The target is the probable siderophore transport system ATP-binding protein YusV, from Enterobacteriaceae.

Target sequence: MSELNRERGFTLAAVLHDLNQACRYATHLIALRDGRIVAEGAPKEIVTPELIEAVYGLRCMIIDDPVAHTPLVVPLGRR

Starting minibinder: QRRRYNVEVADLDYDPDDPDDPPYGPDPNDPDVTRLEVEAENGNVLELLVSKRWRRSPRGRRLIPLIVEAVRRFLAAQ

Structure prediction before any mutation:
């Protein structure tokens, strides 16, 4: 899978990709930022547009993953 | 009873373009991982897979105890 290398120009995009994979498979999610745990709990309970914007500074929408039925974070694009 | 928990860690500070900032978990470019077993007082057990590079990094060294304690609290509540 080389698509991750294509995303290296956007650190936030790579982390969002990891977060979506975590949402798909996790029973419990632990989010880390600035050397500390900033959120923990079931993905459906903690992965919200408010959390993502507060932590990443990125506006997003949360949709239902059509395969796993877990939260899927979709960036709303730049500016 | 046998219970399976999948606890994932999202490192929101991870920068894939920084060679000194390794990813937390398994990485195709660095498959060397450590298995950390976490056991709660109620006997529930979970195995975390952590990149050895991340575990040895300054961020990993700081965060591992916090992650382990959070996982233990989660397991104890199950």
């Amino acid at each position: 899978m080389s698509e991750l290398n294509r995303e290296r120009g956007f650190t936030l995009a790579a982390v969002l990709h990891d977060l979506n994979q975590a949402c798909r498979y996790a029973t419990h999610l632990i989010a880390l930022r600035d050397g500390r745990i900033v959120a923990e709990g079931a993905p459906k309970e903690i992965v919200t547009p408010e959390l993502i914007e507060a932590v990443y500074g990125l506006r997003c929408m949360i949709i239902d993953d059509p395969v796993a039925h877990t939260p899927l974070v979709v960036p709303l694009g730049r500016r | 009873q046998r219970r399976r928990y999948n606890v994932e860690v999202a490192d929101l500070d991870y920068d894939p373009d920084d060679p000194d900032d390794p990813p937390y978990g398994p990485d195709p470019n660095d498959p060397d991982v450590t298995r950390l077993e976490v056991e709660a007082e109620n006997g529930n057990v979970l195995e975390l897979l952590v990149s050895k590079r991340w575990r040895r990094s300054p961020r990993g060294r700081r965060l591992i105890p916090l992650i382990v304690e959070a996982v233990r609290r989660f397991l104890a509540a199950q």

All structures and binding outcomes here are computational predictions, and none has been measured.

## Candidate 1: A10V+F74W

The binder's A10, in its first strand, makes backbone hydrogen bonds with target I30 and L32, while F74, in its second helix, rests against target H28. Bearing A10V+F74W, the binder is predicted to bind with about the same strength, so the starting sequence remains the working design. The pose shifts, the valine reaches target L19 and the tryptophan adds a hydrogen bond to target H28, with no evident net benefit.

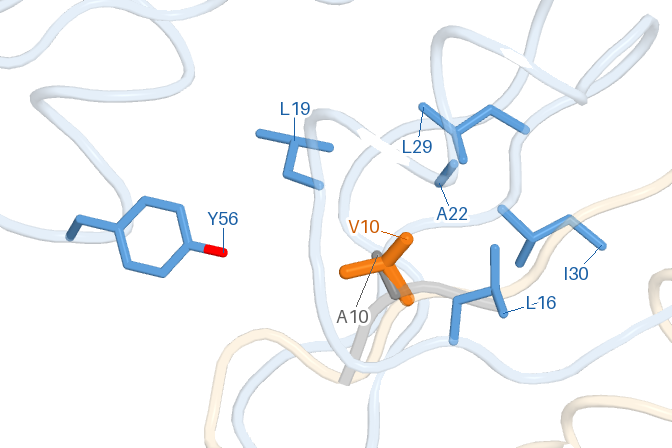
A10V near target L19, I30 and L29, with the old binder laid onto the new pose, the old side chain gray, the new one orange and target residues blue. In every panel, a dashed line is a polar contact in that particular model; the text counts only contacts that most of the models share.

## Candidate 2: R4H+A10V+F74W

The same pair returns with a swap at binder R4, a loop residue with no steady target contact. The predicted effect on binding is essentially null, and none of the swaps is kept. The histidine only grazes target G9 and T11. The tryptophan again bonds to target H28, but the valine makes only its backbone bonds.

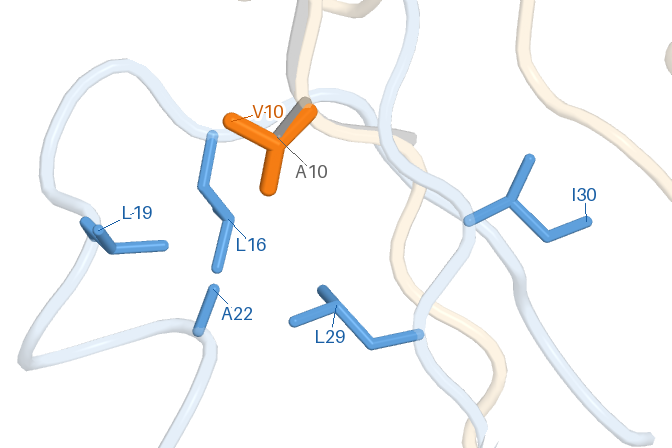
A10V among target L16, L19, A22 and I30, with the old binder laid onto the new pose.

## Candidate 3: N6D+E8V+E47L

Binder N6, just before the first strand, contacts target Y25 through H28. Within that strand, E8 lies against target A22 and A26, while E47, in the third strand, has no steady partner. Following N6D+E8V+E47L, the target is expected to be bound far better, and this candidate becomes the working design.

In a shifted pose, binder D6 hydrogen-bonds to the backbone of target L12 and H28. Binder V8 keeps its backbone pairing and nestles among target L16, A22, A26 and L29. Binder L47 touches target F10 and L12 and pairs with the backbone of target T11 and A13. Replacing glutamates with nonpolar side chains plausibly lets the strands meet these hydrophobic surfaces without burying charge, though no swap can be credited alone.

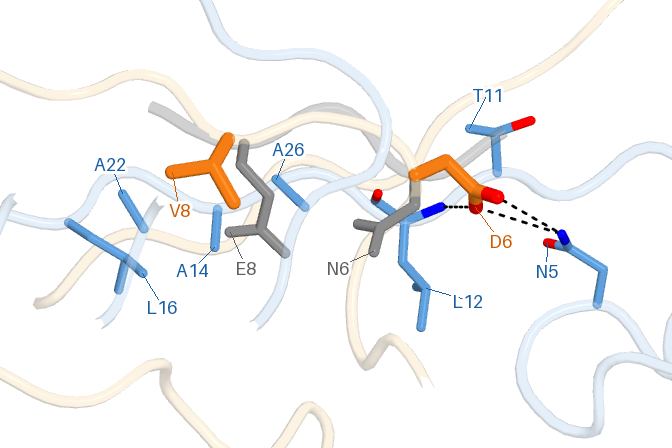
E8V and N6D near target T11, L12, L16, A22 and A26, with the old binder laid onto the new pose.

## Candidate 4: D6I

Binder D6 touches target T11 and bonds to the backbone of target L12 and H28. Bearing D6I, the binder is predicted to bind less strongly, and aspartate stays. The isoleucine lies against target Y25 and pairs with target T27 and H28. Its side chain cannot form hydrogen bonds, which may explain the lost hold on target L12.

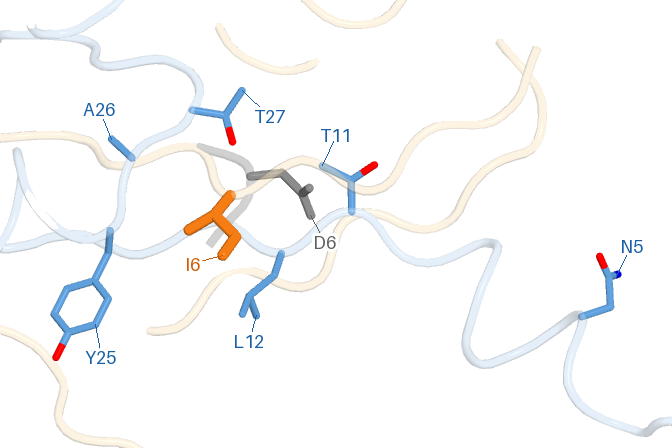
D6I with target T11, L12, Y25 and T27.

## Candidate 5: D15P

Binder D15 sits in the loop after the first strand and has no lasting contact with the target. The computed effect of D15P on binding is favorable, and the swap joins the working design. The proline merely brushes target H17, but elsewhere the backbone of binder P23 bonds to target Q21, and binder L49 meets target L12. The benefit may be indirect, with proline restricting the loop's shape.

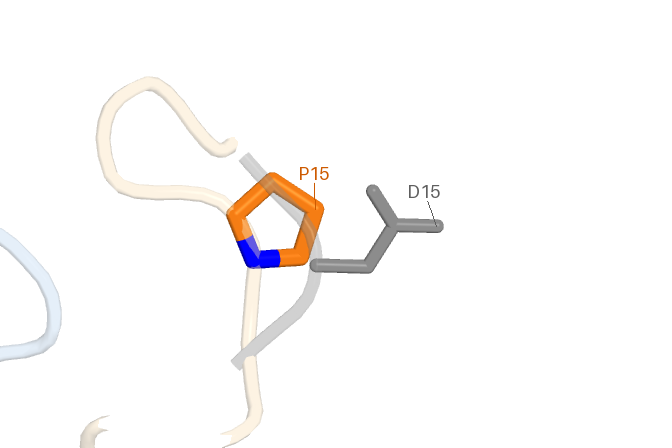
D15P, with no target residue close enough to be drawn.

## Candidate 6: L12E

Binder L12, just past the first strand, sits among target L19, A31, V55 and Y56 and pairs with the backbone of target L32. Following L12E, the target is expected to be bound far worse, so leucine stays. Of those partners the glutamate keeps only Y56, adding a backbone bond to target H17. A carboxylate is probably too costly to bury in this largely nonpolar patch.

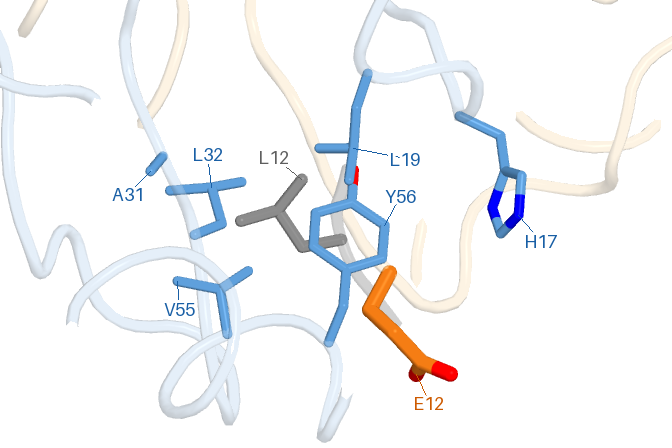
L12E with target H17, L19, A31, V55 and Y56.

## Candidate 7: R4W+L49A

Binder R4 now leans on target Y25 and pairs with its backbone. Binder L49, in the third strand, touches target L12 and A14 and pairs with target A13 and V15. Bearing R4W+L49A, the binder is predicted to bind far less strongly, and both swaps are dropped. The tryptophan touches Y25 without the backbone bond, and the alanine keeps its pairing but no longer reaches target L12. Either loss could contribute.

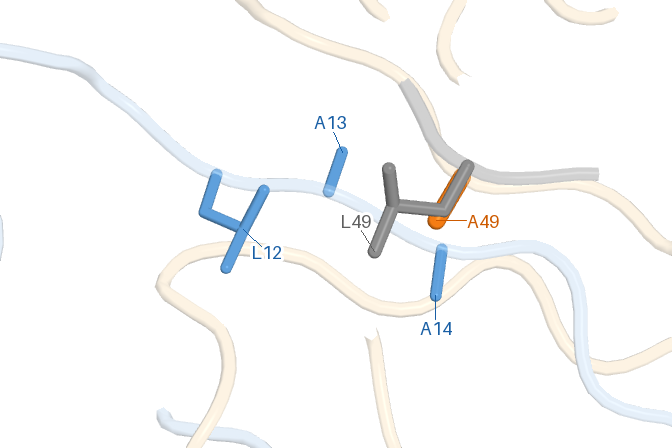
L49A beside target L12, A13 and A14.

## Candidate 8: A10L+D11G

Binder A10 pairs with target I30 and L32, while binder D11 pairs with target L16 and touches target H17. The predicted effect of A10L+D11G on binding is strongly unfavorable, and the working design stands. The leucine gains target L19, A22, L29 and Y56, but binder L12 loses target L19, and the glycine trades the L16 pairing for a bond to target Y56. The leucine may crowd its neighbors, or glycine may loosen the strand.

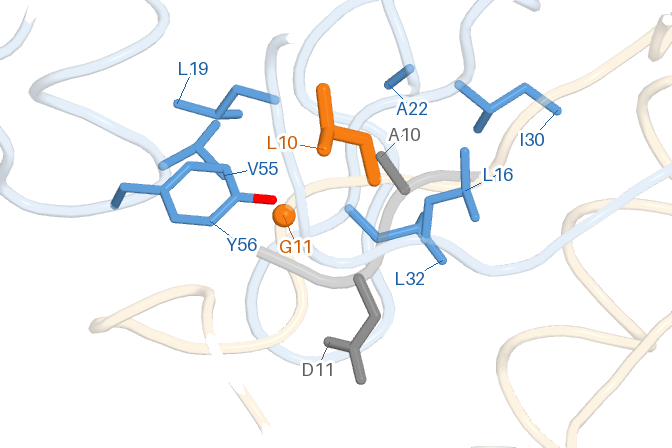
A10L and D11G with target L16, L19, A22, L32 and Y56.

## Candidate 9: R3L+D6N

Binder R3 rests on target Y25 and A26. Binder D6, alongside its backbone bonds, forms a salt bridge with target R8 in the working design. Following R3L+D6N, the target is expected to be bound far worse, and neither swap is kept. Asparagine preserves the hydrogen bonds but not the salt bridge, the leucine only skims target L12, and binder R4 leaves target Y25. Both the missing charge pair and the disturbed N-terminal loop are plausible causes.

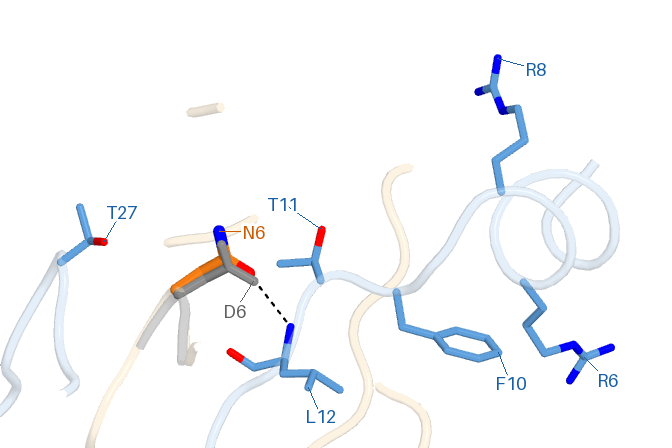
D6N with target R8, T11 and L12.

## Candidate 10: A10Q+D13W+Y24V

Binder A10 contributes only backbone pairing. In the following loop, D13 touches target R33 and bonds to the backbone of target D34, and Y24 grazes target Q21 and Y25. Bearing A10Q+D13W+Y24V, the binder is predicted to bind far less strongly, and the candidate is set aside. The pose shifts: glutamine bonds to the backbone of target H17, while tryptophan and valine make only glancing contact with target R33 and Q21, respectively. Losing the aspartate's contacts or enlarging position 10 could be responsible.

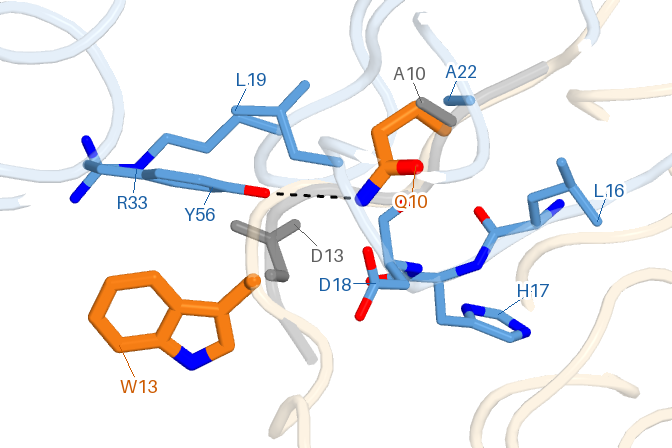
A10Q and D13W with target H17, L19, R33 and Y56.

## Candidate 11: P16H+Y24F

Both binder loop residues lie at the fringe, P16 near target H17 and D18, and Y24 near target Q21 and Y25. The computed effect of P16H+Y24F on binding is strongly unfavorable, so both are dropped. The histidine hardly meets H17, and the phenylalanine settles against Y25 while binder R4 loses its hold there. A change in loop shape is possible, but the local contacts do not explain so large a decline.

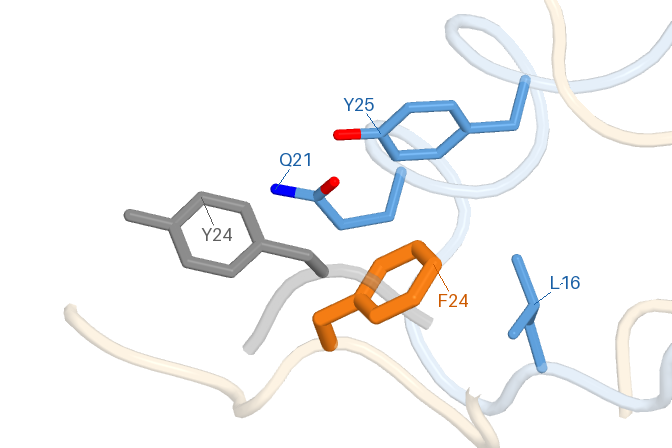
Y24F with target L16, Q21 and Y25.

## Candidate 12: R3Y+R35Y+L47F

Binder R3 touches target Y25 and A26, and R35, in the binder's second strand, has no steady contact. Binder L47 meets target F10 and pairs with target T11 and A13. Following R3Y+R35Y+L47F, the target is expected to be bound worse than by the working design, which is retained. Positions 35 and 47 keep their roles, but binder Y3 only brushes target M1 and Y25, and binder R4 again releases Y25. This points tentatively to the swap at position 3.

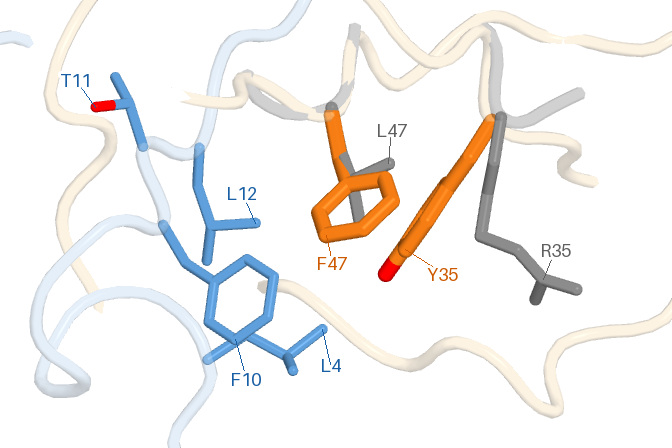
L47F and R35Y with target F10, T11 and L12.

## Candidate 13: R3S+R4Y+D11H

Binder R3 and R4 both lie against target Y25, and binder D11 engages target L16 and H17. Bearing R3S+R4Y+D11H, the binder is predicted to bind far less strongly, and nothing is carried forward. The serine and tyrosine find no steady partners, and the histidine pairs with target T27 in a shifted pose. The first strand appears to slip out of register, though the responsible swap is not isolated.

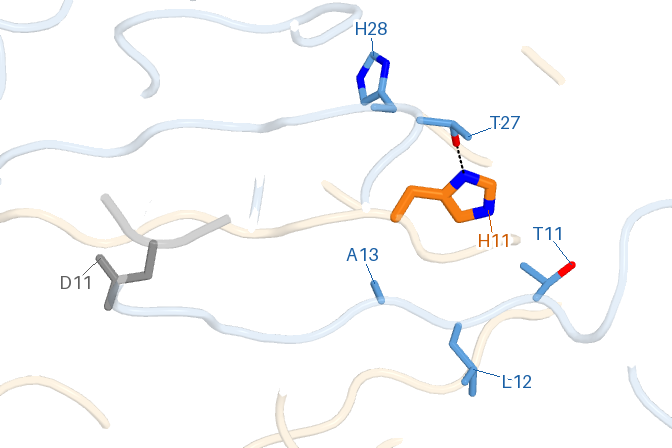
D11H near target T27 and H28, with the old binder laid onto the new pose.

## Candidate 14: V9E

Binder V9 pairs with the backbone of target A14 and L16 and sets its side chain against target I30 and L32. The predicted effect of V9E on binding is strongly unfavorable, and valine stays. The glutamate keeps the pairing but loses I30, and binder L12 loses its contacts with target A31 and L32. The likely cost is a charge placed against aliphatic side chains, which intact backbone bonds do not offset.

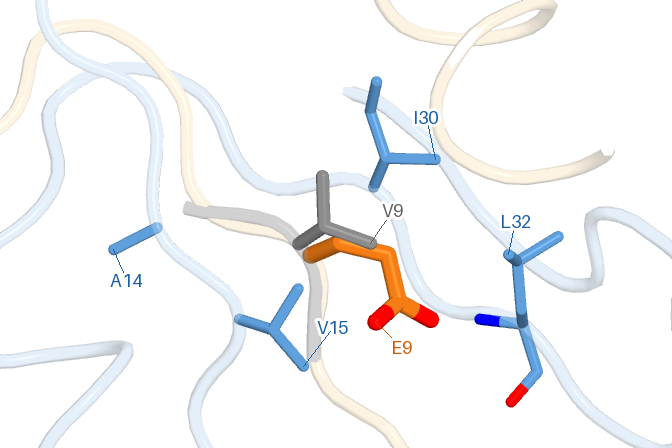
V9E with target A14, V15, I30 and L32.

## Candidate 15: V9F+R35V+L46Q

Binder V9 touches target I30 and L32, binder R35 has no steady partner, and L46, in the binder's third strand, covers target T11 and A13. Following V9F+R35V+L46Q, the target is expected to be bound far worse, and the working design stands. The phenylalanine adds target V15 and the glutamine bonds to target T11. However, binder V7 loses target A13 and H28, and binder V45 loses its pairing with T11. Bulk at position 9 or polarity at 46 may disturb the fit between strands.

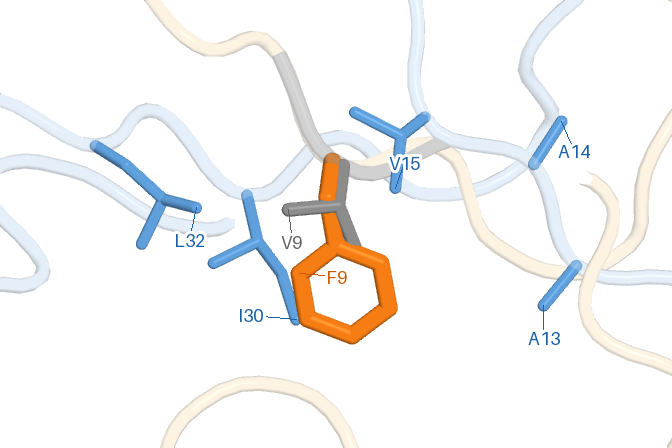
V9F with target A13, V15, I30 and L32.

## Candidate 16: W54Y+F74W

Binder W54, in the first helix, lies against target V15 and H17, and binder F74 against target H28. Bearing W54Y+F74W, the binder is predicted to bind more strongly, and both swaps enter the working design. The tyrosine keeps the same partners, while the new tryptophan spans target T11 and H28. Binder D11 gains target L32 as binder L12 moves from target A31 and L32 toward H17. The resized rings may fit better, but their contributions cannot be separated, since the earlier neutral results with F74W involve other swaps and another pose.

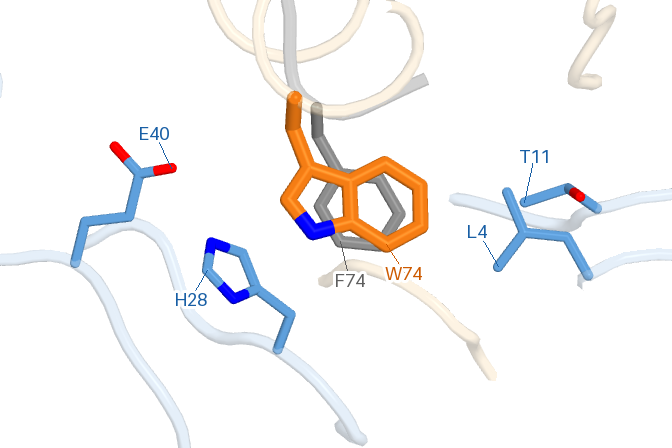
F74W with target T11, H28 and E40.

## Candidate 17: D11M

Binder D11 now bonds through its backbone to target L16 and H17 and touches target L32. The computed effect of D11M on binding is strongly unfavorable, so aspartate stays. The pose shifts, with methionine lying against target A13, H28 and I30 and pairing with target T27 and H28. The displacement resembles that seen with histidine here, suggesting that aspartate helps set the strand's register.

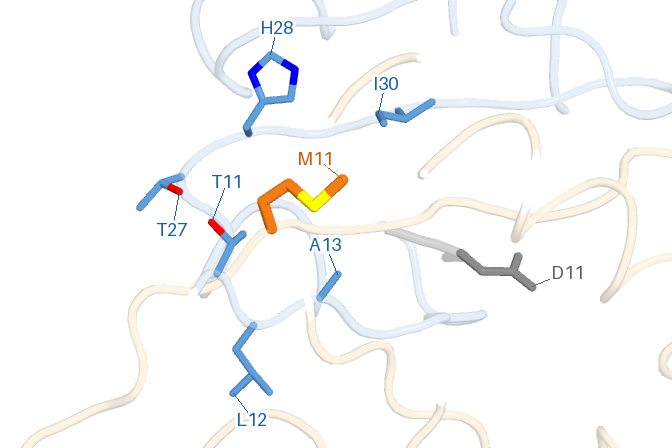
D11M near target A13, T27, H28 and I30, with the old binder laid onto the new pose.

## Candidate 18: A10T

Binder A10 still contributes only its backbone bonds with target I30 and L32. Following A10T, the target is expected to be bound worse, and alanine stays. The threonine bonds to the backbone of target L16 and touches target H17, while binder D11 loses its bonds to both. A larger side chain here seems to gain contacts at its neighbors' expense, although valine is tolerated alongside other swaps in the starting design.

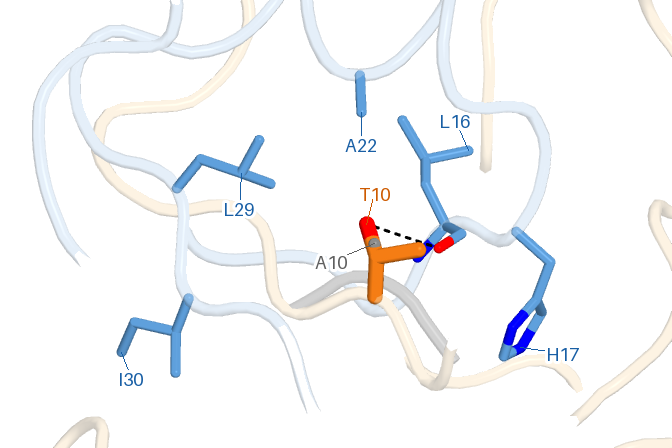
A10T with target L16, H17 and I30.

## The resulting design

The best design overall is candidate 16, which carries N6D+E8V+D15P+E47L+W54Y+F74W. It is predicted to bind far better than the starting minibinder, and its interface is modelled with confidence.

Final sequence: QRRRYDVVVADLDYPPDDPDDPPYGPDPNDPDVTRLEVEAENGNVLLLLVSKRYRRSPRGRRLIPLIVEAVRRWLAAQ

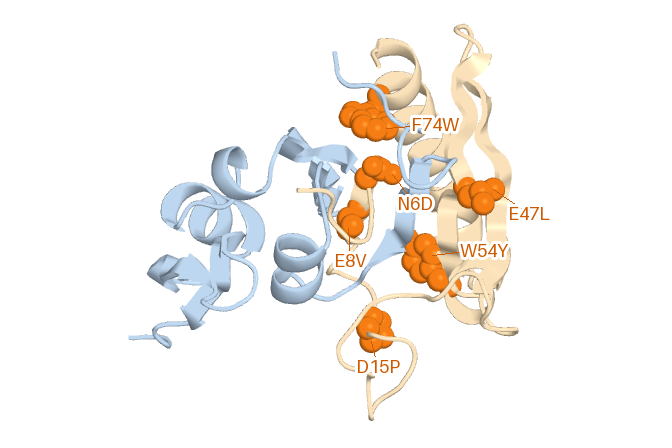
The whole final complex, with the target pale blue, the binder pale orange and side chains that differ from the start as orange spheres.

## What the target wants from a binder

The predictions favor an interface built on backbone pairing. Binder residues 4 to 11 pair with target stretches L12 to L16 and Y25 to L32, and binder L47 and L49 add pairing along target T11 to V15. Aliphatic side chains accompany these bonds: valines at binder positions 7 to 9, a small alanine at 10, and leucines at 12, 46, 47 and 49.

Around this core, the favored binder has aspartate at 6 to meet target R8, at 13 to meet target R33, and at 11, apparently to preserve the register. Arginines at 3 and 4 lie along target Y25 to T27, and proline suits the loop at 15. Tyrosine at 54 and tryptophan at 74 are favored together.

The clearest things to avoid, each from a single swap, are glutamate at binder position 9 or 12, isoleucine at 6, threonine at 10 and methionine at 11. Combined swaps also caution against replacing the arginines at 3 and 4, shrinking the leucine at 49 or altering loop positions 16 and 24. Added contacts are not enough in these predictions when they displace neighboring residues or break the strand pairing.